Mutations in a minibinder against segregation and condensation protein B

The target was segregation and condensation protein B from Bacillota.

Target sequence: MDSGEAKAVIECLLFVAREPLTLKTIGEIVGMKEKEVRQLLEELMQSYNNGSHGIRLLEVANGYQFCTRPEFASYIEKLYQPQIQMLSKAALETLAIIAYKQPITRAEIETIRGVKSDRVISTLLERRLIQEVGRREGPGRPILYGTTDEFLRSFGLKSLEELPNLEELAACGREEE

Starting binder sequence: MTKEELKKRLEEVDDSKEALYKLVDDVVDKYENSPSIEIRKIAFILMVYLVLGKGKGDKEIKKIMKELLQ

The predicted pose of the binder on its target:
Amino acid sequence: MDSGEAKAVIECLLFVAREPLTLKTIGEIVGMKEKEVRQLLEELMQSYNNGSHGIRLLEVANGYQFCTRPEFASYIEKLYQPQIQMLSKAALETLAIIAYKQPITRAEIETIRGVKSDRVISTLLERRLIQEVGRREGPGRPILYGTTDEFLRSFGLKSLEELPNLEELAACGREEE
Amino acid sequence: MTKEELKKRLEEVDDSKEALYKLVDDVVDKYENSPSIEIRKIAFILMVYLVLGKGKGDKEIKKIMKELLQ
């Protein structure tokens, strides 16, 4: 495999990858040493840095990944805008409960909220901010809900781990800065 | 609503749970354009604390919100 073909393969892998790819992973797939892979990645990064592309290749957290240019965020928001407009307080409240308590049933949500939640759950499903993630064992086998990738994108979260740890925050009263 | 406007509102709002819910209402109900992703994230986190944090007007909630708005 010549270096031009190797770069094209590496570009393809980075395009389809859902997470950053390490030098080790890339090298194993293309049959090359990590030093050689690093050289090709630097060449790819340089070719994307000319400013004419809408995406960039970055080294992050011990790996490489394509990302969008920050200055294009407003265009990306327009692409997704109809999905997020006009969330009610009730919908936002319900979404918060699901994000922290997933997998969770409607009955459990209603217990926390103290009100019927059929309509807001339907709205969140229509907006694709939540999804069915299974069914709880036992009588009725009620639907379990969880958040989606669209929820993460809509609220600027890389992962659910960016959400505050409520236990830690409760413990951080006056004793922490 | 802008990030600077939200910062100002957080400094002015009472610590009470009722006042913090009112702020969330203002962010959610009164924006004529979709708020920026940054503002949506902050509003969501505030709602998390109001619903699951059990604290009524907790000073720590406002401190954390100000840090997120930094």

All structures described here, and every gain, loss or lack of change in binding, were computed rather than measured.

In step 1, Ile37Val + Val48Ala + Lys56Tyr was expected to enhance affinity and became the parent sequence. In binder helix 3, position 37 traded target Gly156 for Phe155, while the smaller Ala48 kept target Tyr100 but gave up Ala96 and Leu166. The binder's loop residue 56, previously without a stable partner, reached target Ala170 and Arg174. This step alone could not show which mutation helped.

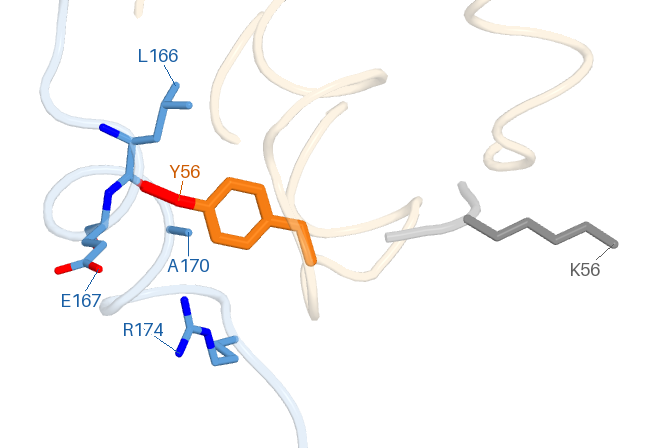
Lys56Tyr, with the old side chain in gray, the new one in orange, and target Leu166, Glu167, Ala170 and Arg174 in blue. Dashes in these pictures mark polar contacts in a single prediction; the text goes by what most predictions agree on, which may be fewer bonds.

Step 2, Pro35Asp + Ile45Gln + Tyr49Met, left predicted affinity about the same and was not kept. Binder Asp35 only grazed target Glu77 and Gln85, and Gln45 lay against target Pro164 as isoleucine had. Met49 lost most of the tyrosine's contact with target Leu166 and Leu169, suggesting that the ring contributed little.

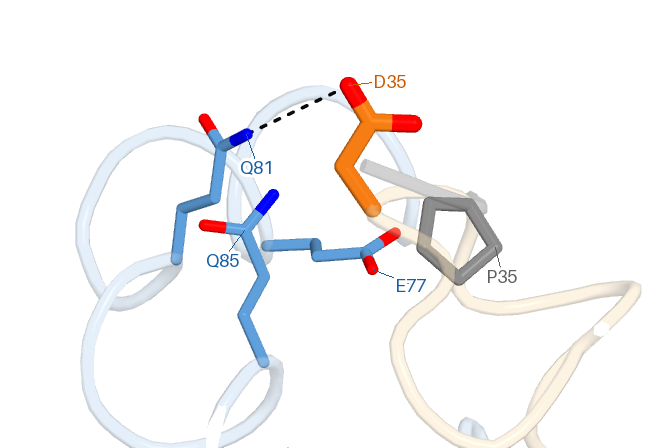
Pro35Asp beside target Glu77, Gln81 and Gln85.

With Ala48Arg + Ile64Pro in step 3, predicted binding was far weaker. No reliable complex emerged, so any explanation rests on the parent. Arginine probably crowded the space between binder Ala48 and target Tyr100, while proline may have disrupted binder helix 4, where Ile64 had met target Leu169 and Ala170.

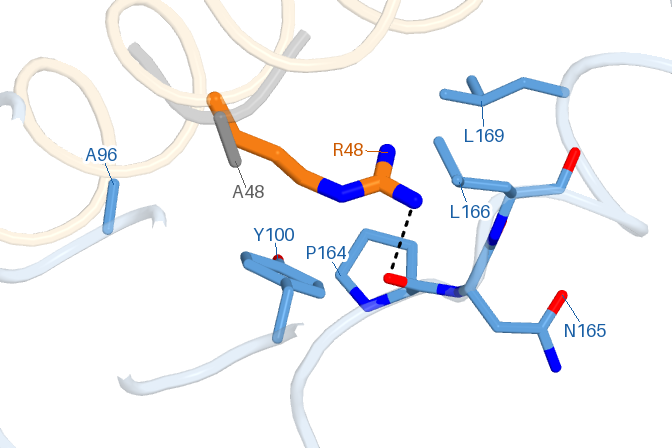
Ala48Arg with target residues including Ala96, Tyr100 and Leu166.

Glu32Gln + Val37Trp + Tyr56Leu, in step 4, was predicted to be harmless, and the parent stayed in place. Binder Gln32 and Trp37 formed hydrogen bonds to the target backbone at Leu87 and Arg153, respectively, while Leu56 kept target Ala170 but lost Arg174. The added contacts brought no net benefit, perhaps because hydrogen bonds near the surface largely replace bonds to water.

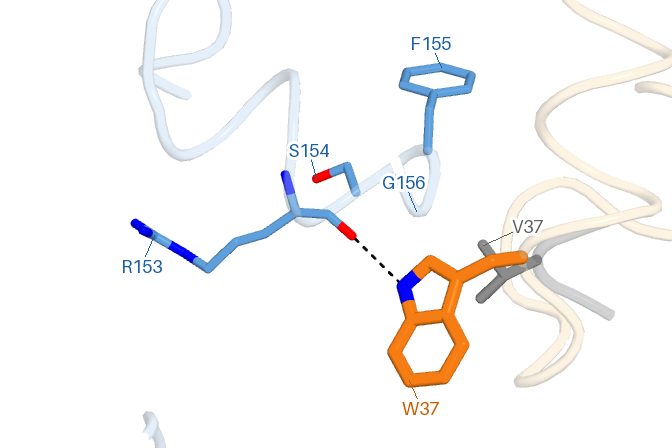
Val37Trp beside target Arg153, Ser154, Phe155 and Gly156.

Step 5 introduced Phe44Trp + Tyr49Trp + Leu52Tyr, which was expected to reduce affinity greatly. In the parent, binder Phe44 sat in a hydrophobic pocket of target Leu92, Leu95, Ala96, Ala99, Phe151, Phe155 and Leu163. Binder Leu52 rested on target Ile97, Tyr100 and Leu166. The larger rings may have overfilled this surface, but the variant's placement was too uncertain to show how.

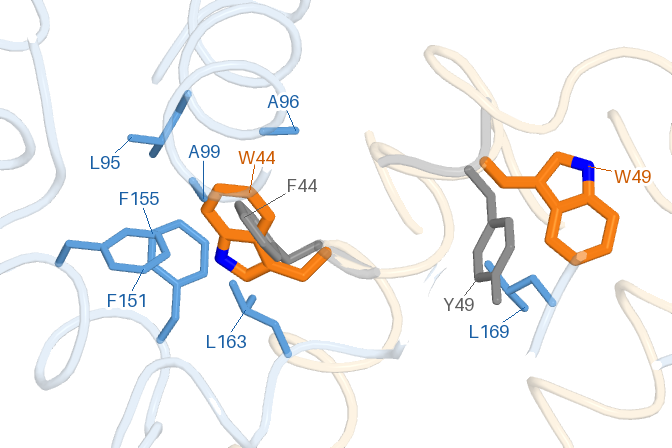
Phe44Trp + Tyr49Trp with target residues including Phe151, Phe155, Leu163 and Leu169.

In step 6, Glu32Asp had no appreciable effect on predicted binding and was dropped. Both acidic side chains, on binder helix 2, merely brushed target Gln85, so shortening the residue while keeping its charge altered little.

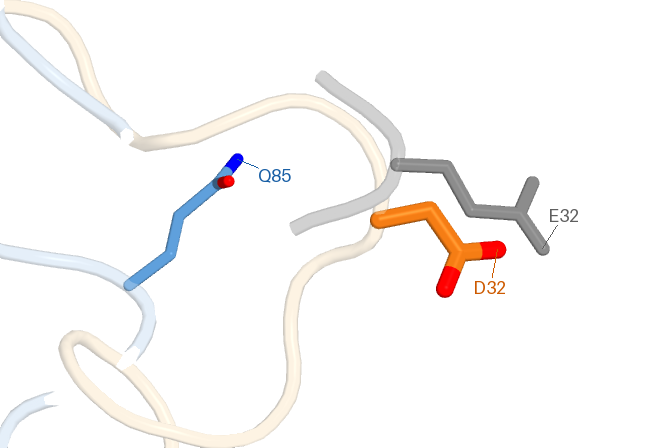
Glu32Asp beside target Gln85.

Tyr49Leu, in step 7, was predicted to be harmless but was not carried forward. Binder Tyr49 had leaned on target Leu166 and Leu169, whereas leucine only just reached Leu166. Together with the methionine in step 2, this suggested that the aromatic ring was dispensable.

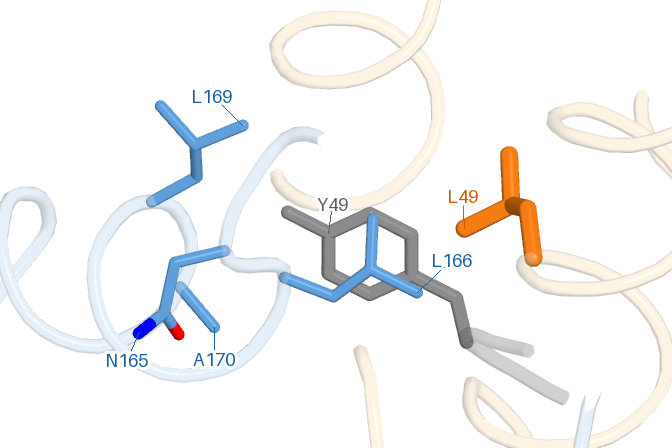
Tyr49Leu near target Asn165, Leu166, Leu169 and Ala170.

After Phe44Tyr in step 8, predicted affinity was far lower, and the binder could not be placed reliably. The only addition was a hydroxyl on the ring enclosed by the target's hydrophobic pocket. A buried hydroxyl needs both room and a hydrogen bond partner, and the pocket probably lacked one or both. Such a close fit could also account for step 5.

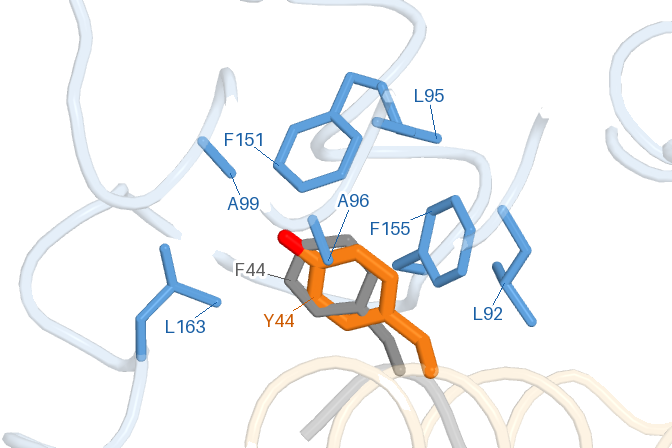
Phe44Tyr among target Leu92, Leu95, Ala96, Ala99, Phe151, Phe155 and Leu163.

The step 9 variant, Val51Arg + Leu52Glu + Tyr56Trp, was predicted to bind much more weakly and gave no trustworthy bound structure. Binder Val51 and Leu52 had both covered target Ile97, with Val51 also against target Glu93. Arginine could in principle pair with that glutamate, but burying charges on a largely nonpolar patch was probably costly. The tryptophan's effect could not be separated.

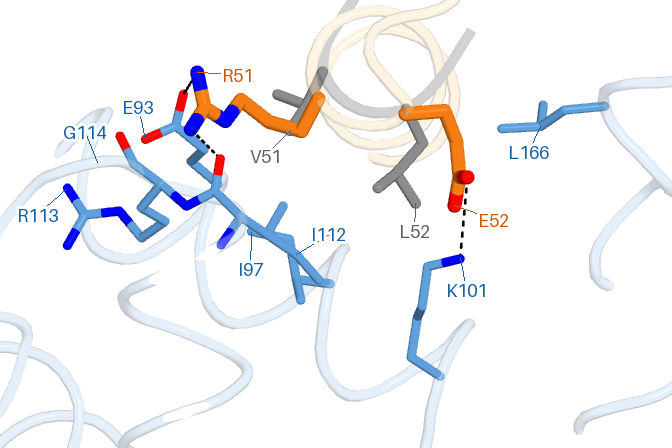
Val51Arg + Leu52Glu with target residues including Glu93, Ile97, Lys101 and Leu166.

Step 10, Tyr31Gly + Lys41Ala, was predicted to be neutral, leaving the parent unchanged. Binder Tyr31 had made only glancing contact with target Ile84 and Gln85. Removing binder Lys41 cost a salt bridge to target Glu162 and packing against Leu157, and the bridge from binder Asp25 to target Lys89 also disappeared. Neither ion pair seemed essential, as is common for charges accessible to water.

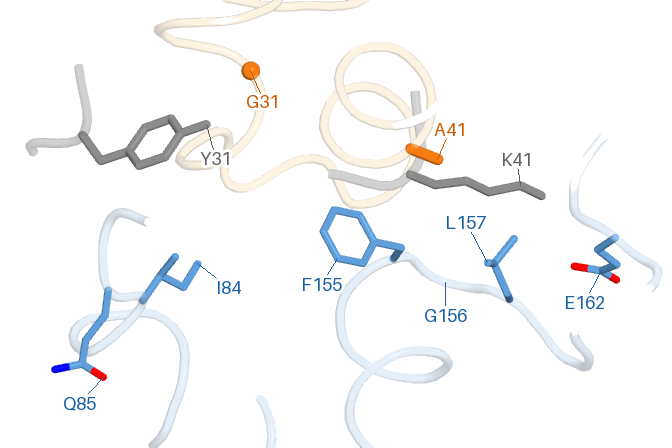
Tyr31Gly + Lys41Ala with target residues including Ile84, Gln85, Leu157 and Glu162.

In step 11, Asp25Glu + Phe44Arg + Met47Arg was predicted to be very harmful, and its contacts could not be established. The first mutation preserved a charge, but the others put arginine into the pocket position and in place of binder Met47, which had lain across target Lys89, Leu92 and Glu93. Given step 8, losing Phe44 may have been enough.

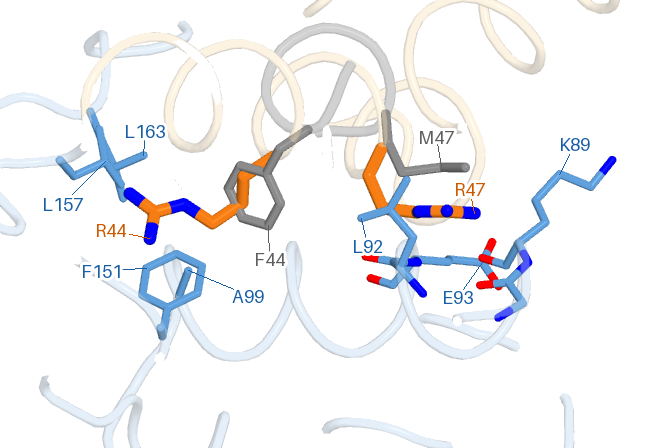
Phe44Arg + Met47Arg laid onto the parent's pose, with target residues including Lys89, Leu92, Phe151 and Leu163.

Predicted binding was weaker with Arg40Lys + Met47Phe + Lys63Arg in step 12. Binder Arg40 had hydrogen bonded to the backbone of target Ser154 and rested against Phe155; lysine kept the charge but lost the bond. Binder Phe47 only skimmed target Lys89 and Leu92, perhaps fitting less well than flexible methionine. A new contact from binder Arg63 to target Gly173 apparently did not compensate.

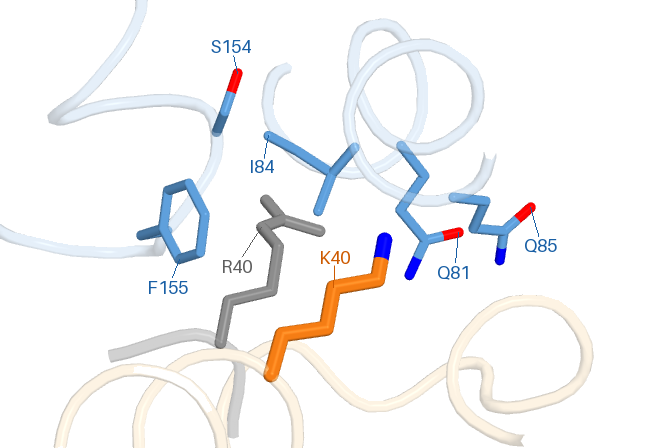
Arg40Lys near target Gln81, Ile84, Gln85, Ser154 and Phe155.

Step 13, Tyr56Lys, was expected to enhance affinity and gave the new parent sequence. The restored lysine made only light contact with target Leu169, Ala170 and Gly173, where tyrosine had engaged Ala170 and Arg174. Binder Ile61 reached target Leu169, but the contacts did not clearly explain the gain. The reversion implied that the benefit in step 1 came from Ile37Val, Val48Ala or both.

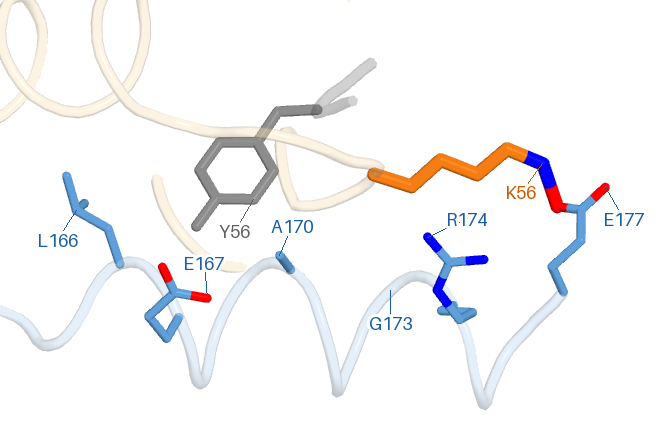
Tyr56Lys with target residues including Glu167, Ala170, Gly173 and Arg174.

Pro35Arg + Leu52Met + Lys56Glu, in step 14, lowered predicted affinity. Binder Arg35 scarcely reached target Gln81, and Met52 gained target Ala96 and Lys101 but lost Leu166. Binder Glu56 had no lasting contact. Losing the branched leucine or reversing the charge at position 56 could each have contributed.

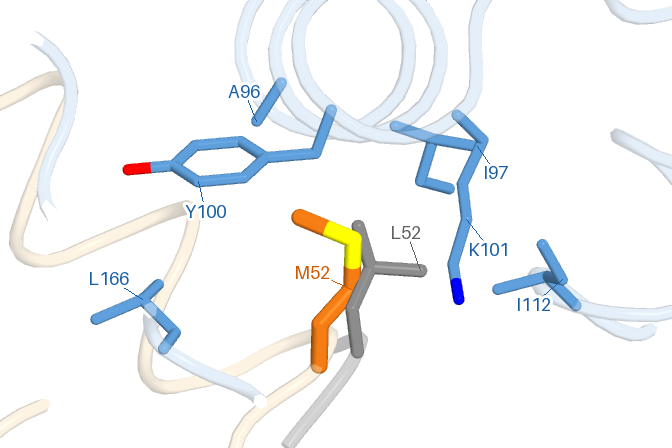
Leu52Met with target residues including Ala96, Ile97, Tyr100, Lys101 and Leu166.

In step 15, Ala48Leu + Ile64Val was predicted to be harmful. Binder Leu48 added target Ala96, Pro164 and Leu166 to its contact with Tyr100, while binder positions 61 and 64 both lost target Leu169. As in step 3, bulk at position 48 may have been unfavorable, although position 64 changed on both occasions.

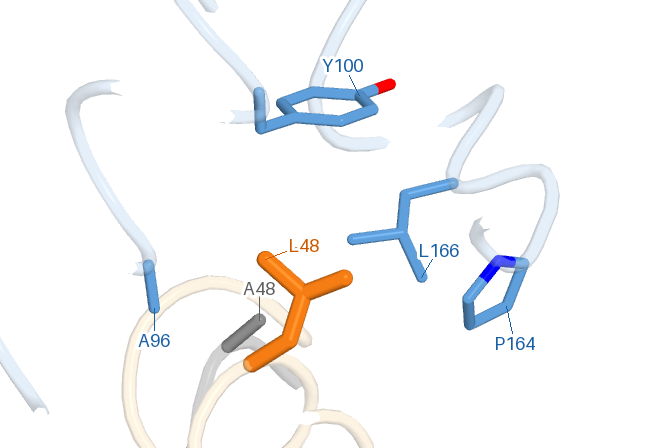
Ala48Leu among target Ala96, Tyr100, Pro164 and Leu166.

With Glu32Lys + Ser36Asp in step 16, the binder was predicted to bind much more tightly, and both mutations were kept. Binder Lys32 settled against target Ser88 and Lys89, where glutamate had had no stable partner, and binder Asn33 gained a hydrogen bond to the backbone of target Leu87. Since lysine met lysine, a better local fit seemed likelier than direct charge attraction. Binder Asp36 made no persistent contact but may have stabilized the start of helix 3. Neither mutation was tested alone.

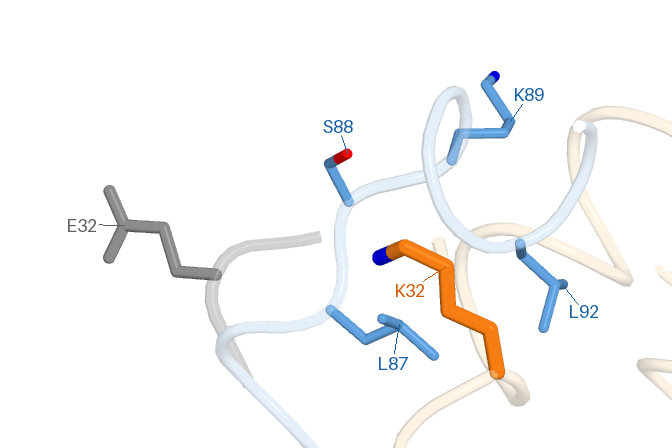
Glu32Lys beside target Leu87, Ser88, Lys89 and Leu92.

The best design overall carried Glu32Lys + Ser36Asp + Ile37Val + Val48Ala. Its predicted affinity was far higher than that of the starting binder, and its interface was modelled with confidence.

Final binder sequence: MTKEELKKRLEEVDDSKEALYKLVDDVVDKYKNSPDVEIRKIAFILMAYLVLGKGKGDKEIKKIMKELLQ

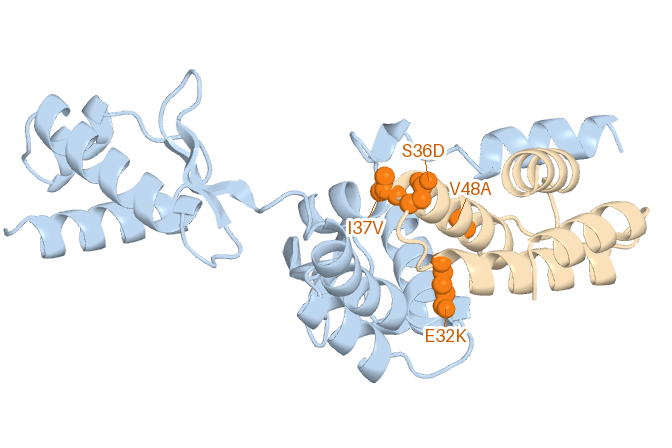
The final complex, with the target in pale blue, the binder in pale orange and the mutated side chains as orange spheres.

Overall, the predictions favored a binder that presented a closely fitted hydrophobic face on helix 3. The clearest preference was for phenylalanine at binder position 44, in the pocket around target Leu95, Phe151 and Phe155. Evidence from combined mutations also supported flexible Met47, a small residue at 48 facing target Tyr100, and aliphatic Val51 and Leu52 over target Ile97. Added charge, hydroxyl groups or bulk along this face were the changes to avoid, as was probably proline in helix 4.

Around that core, the predictions favored binder Arg40 and Asn33 bonding to the target backbone, Lys32 together with Asp36, and lysine over tyrosine at position 56. The binder's Tyr49 ring and the salt bridges from Asp25 and Lys41 appeared dispensable, and extra contacts alone were a poor guide to predicted affinity.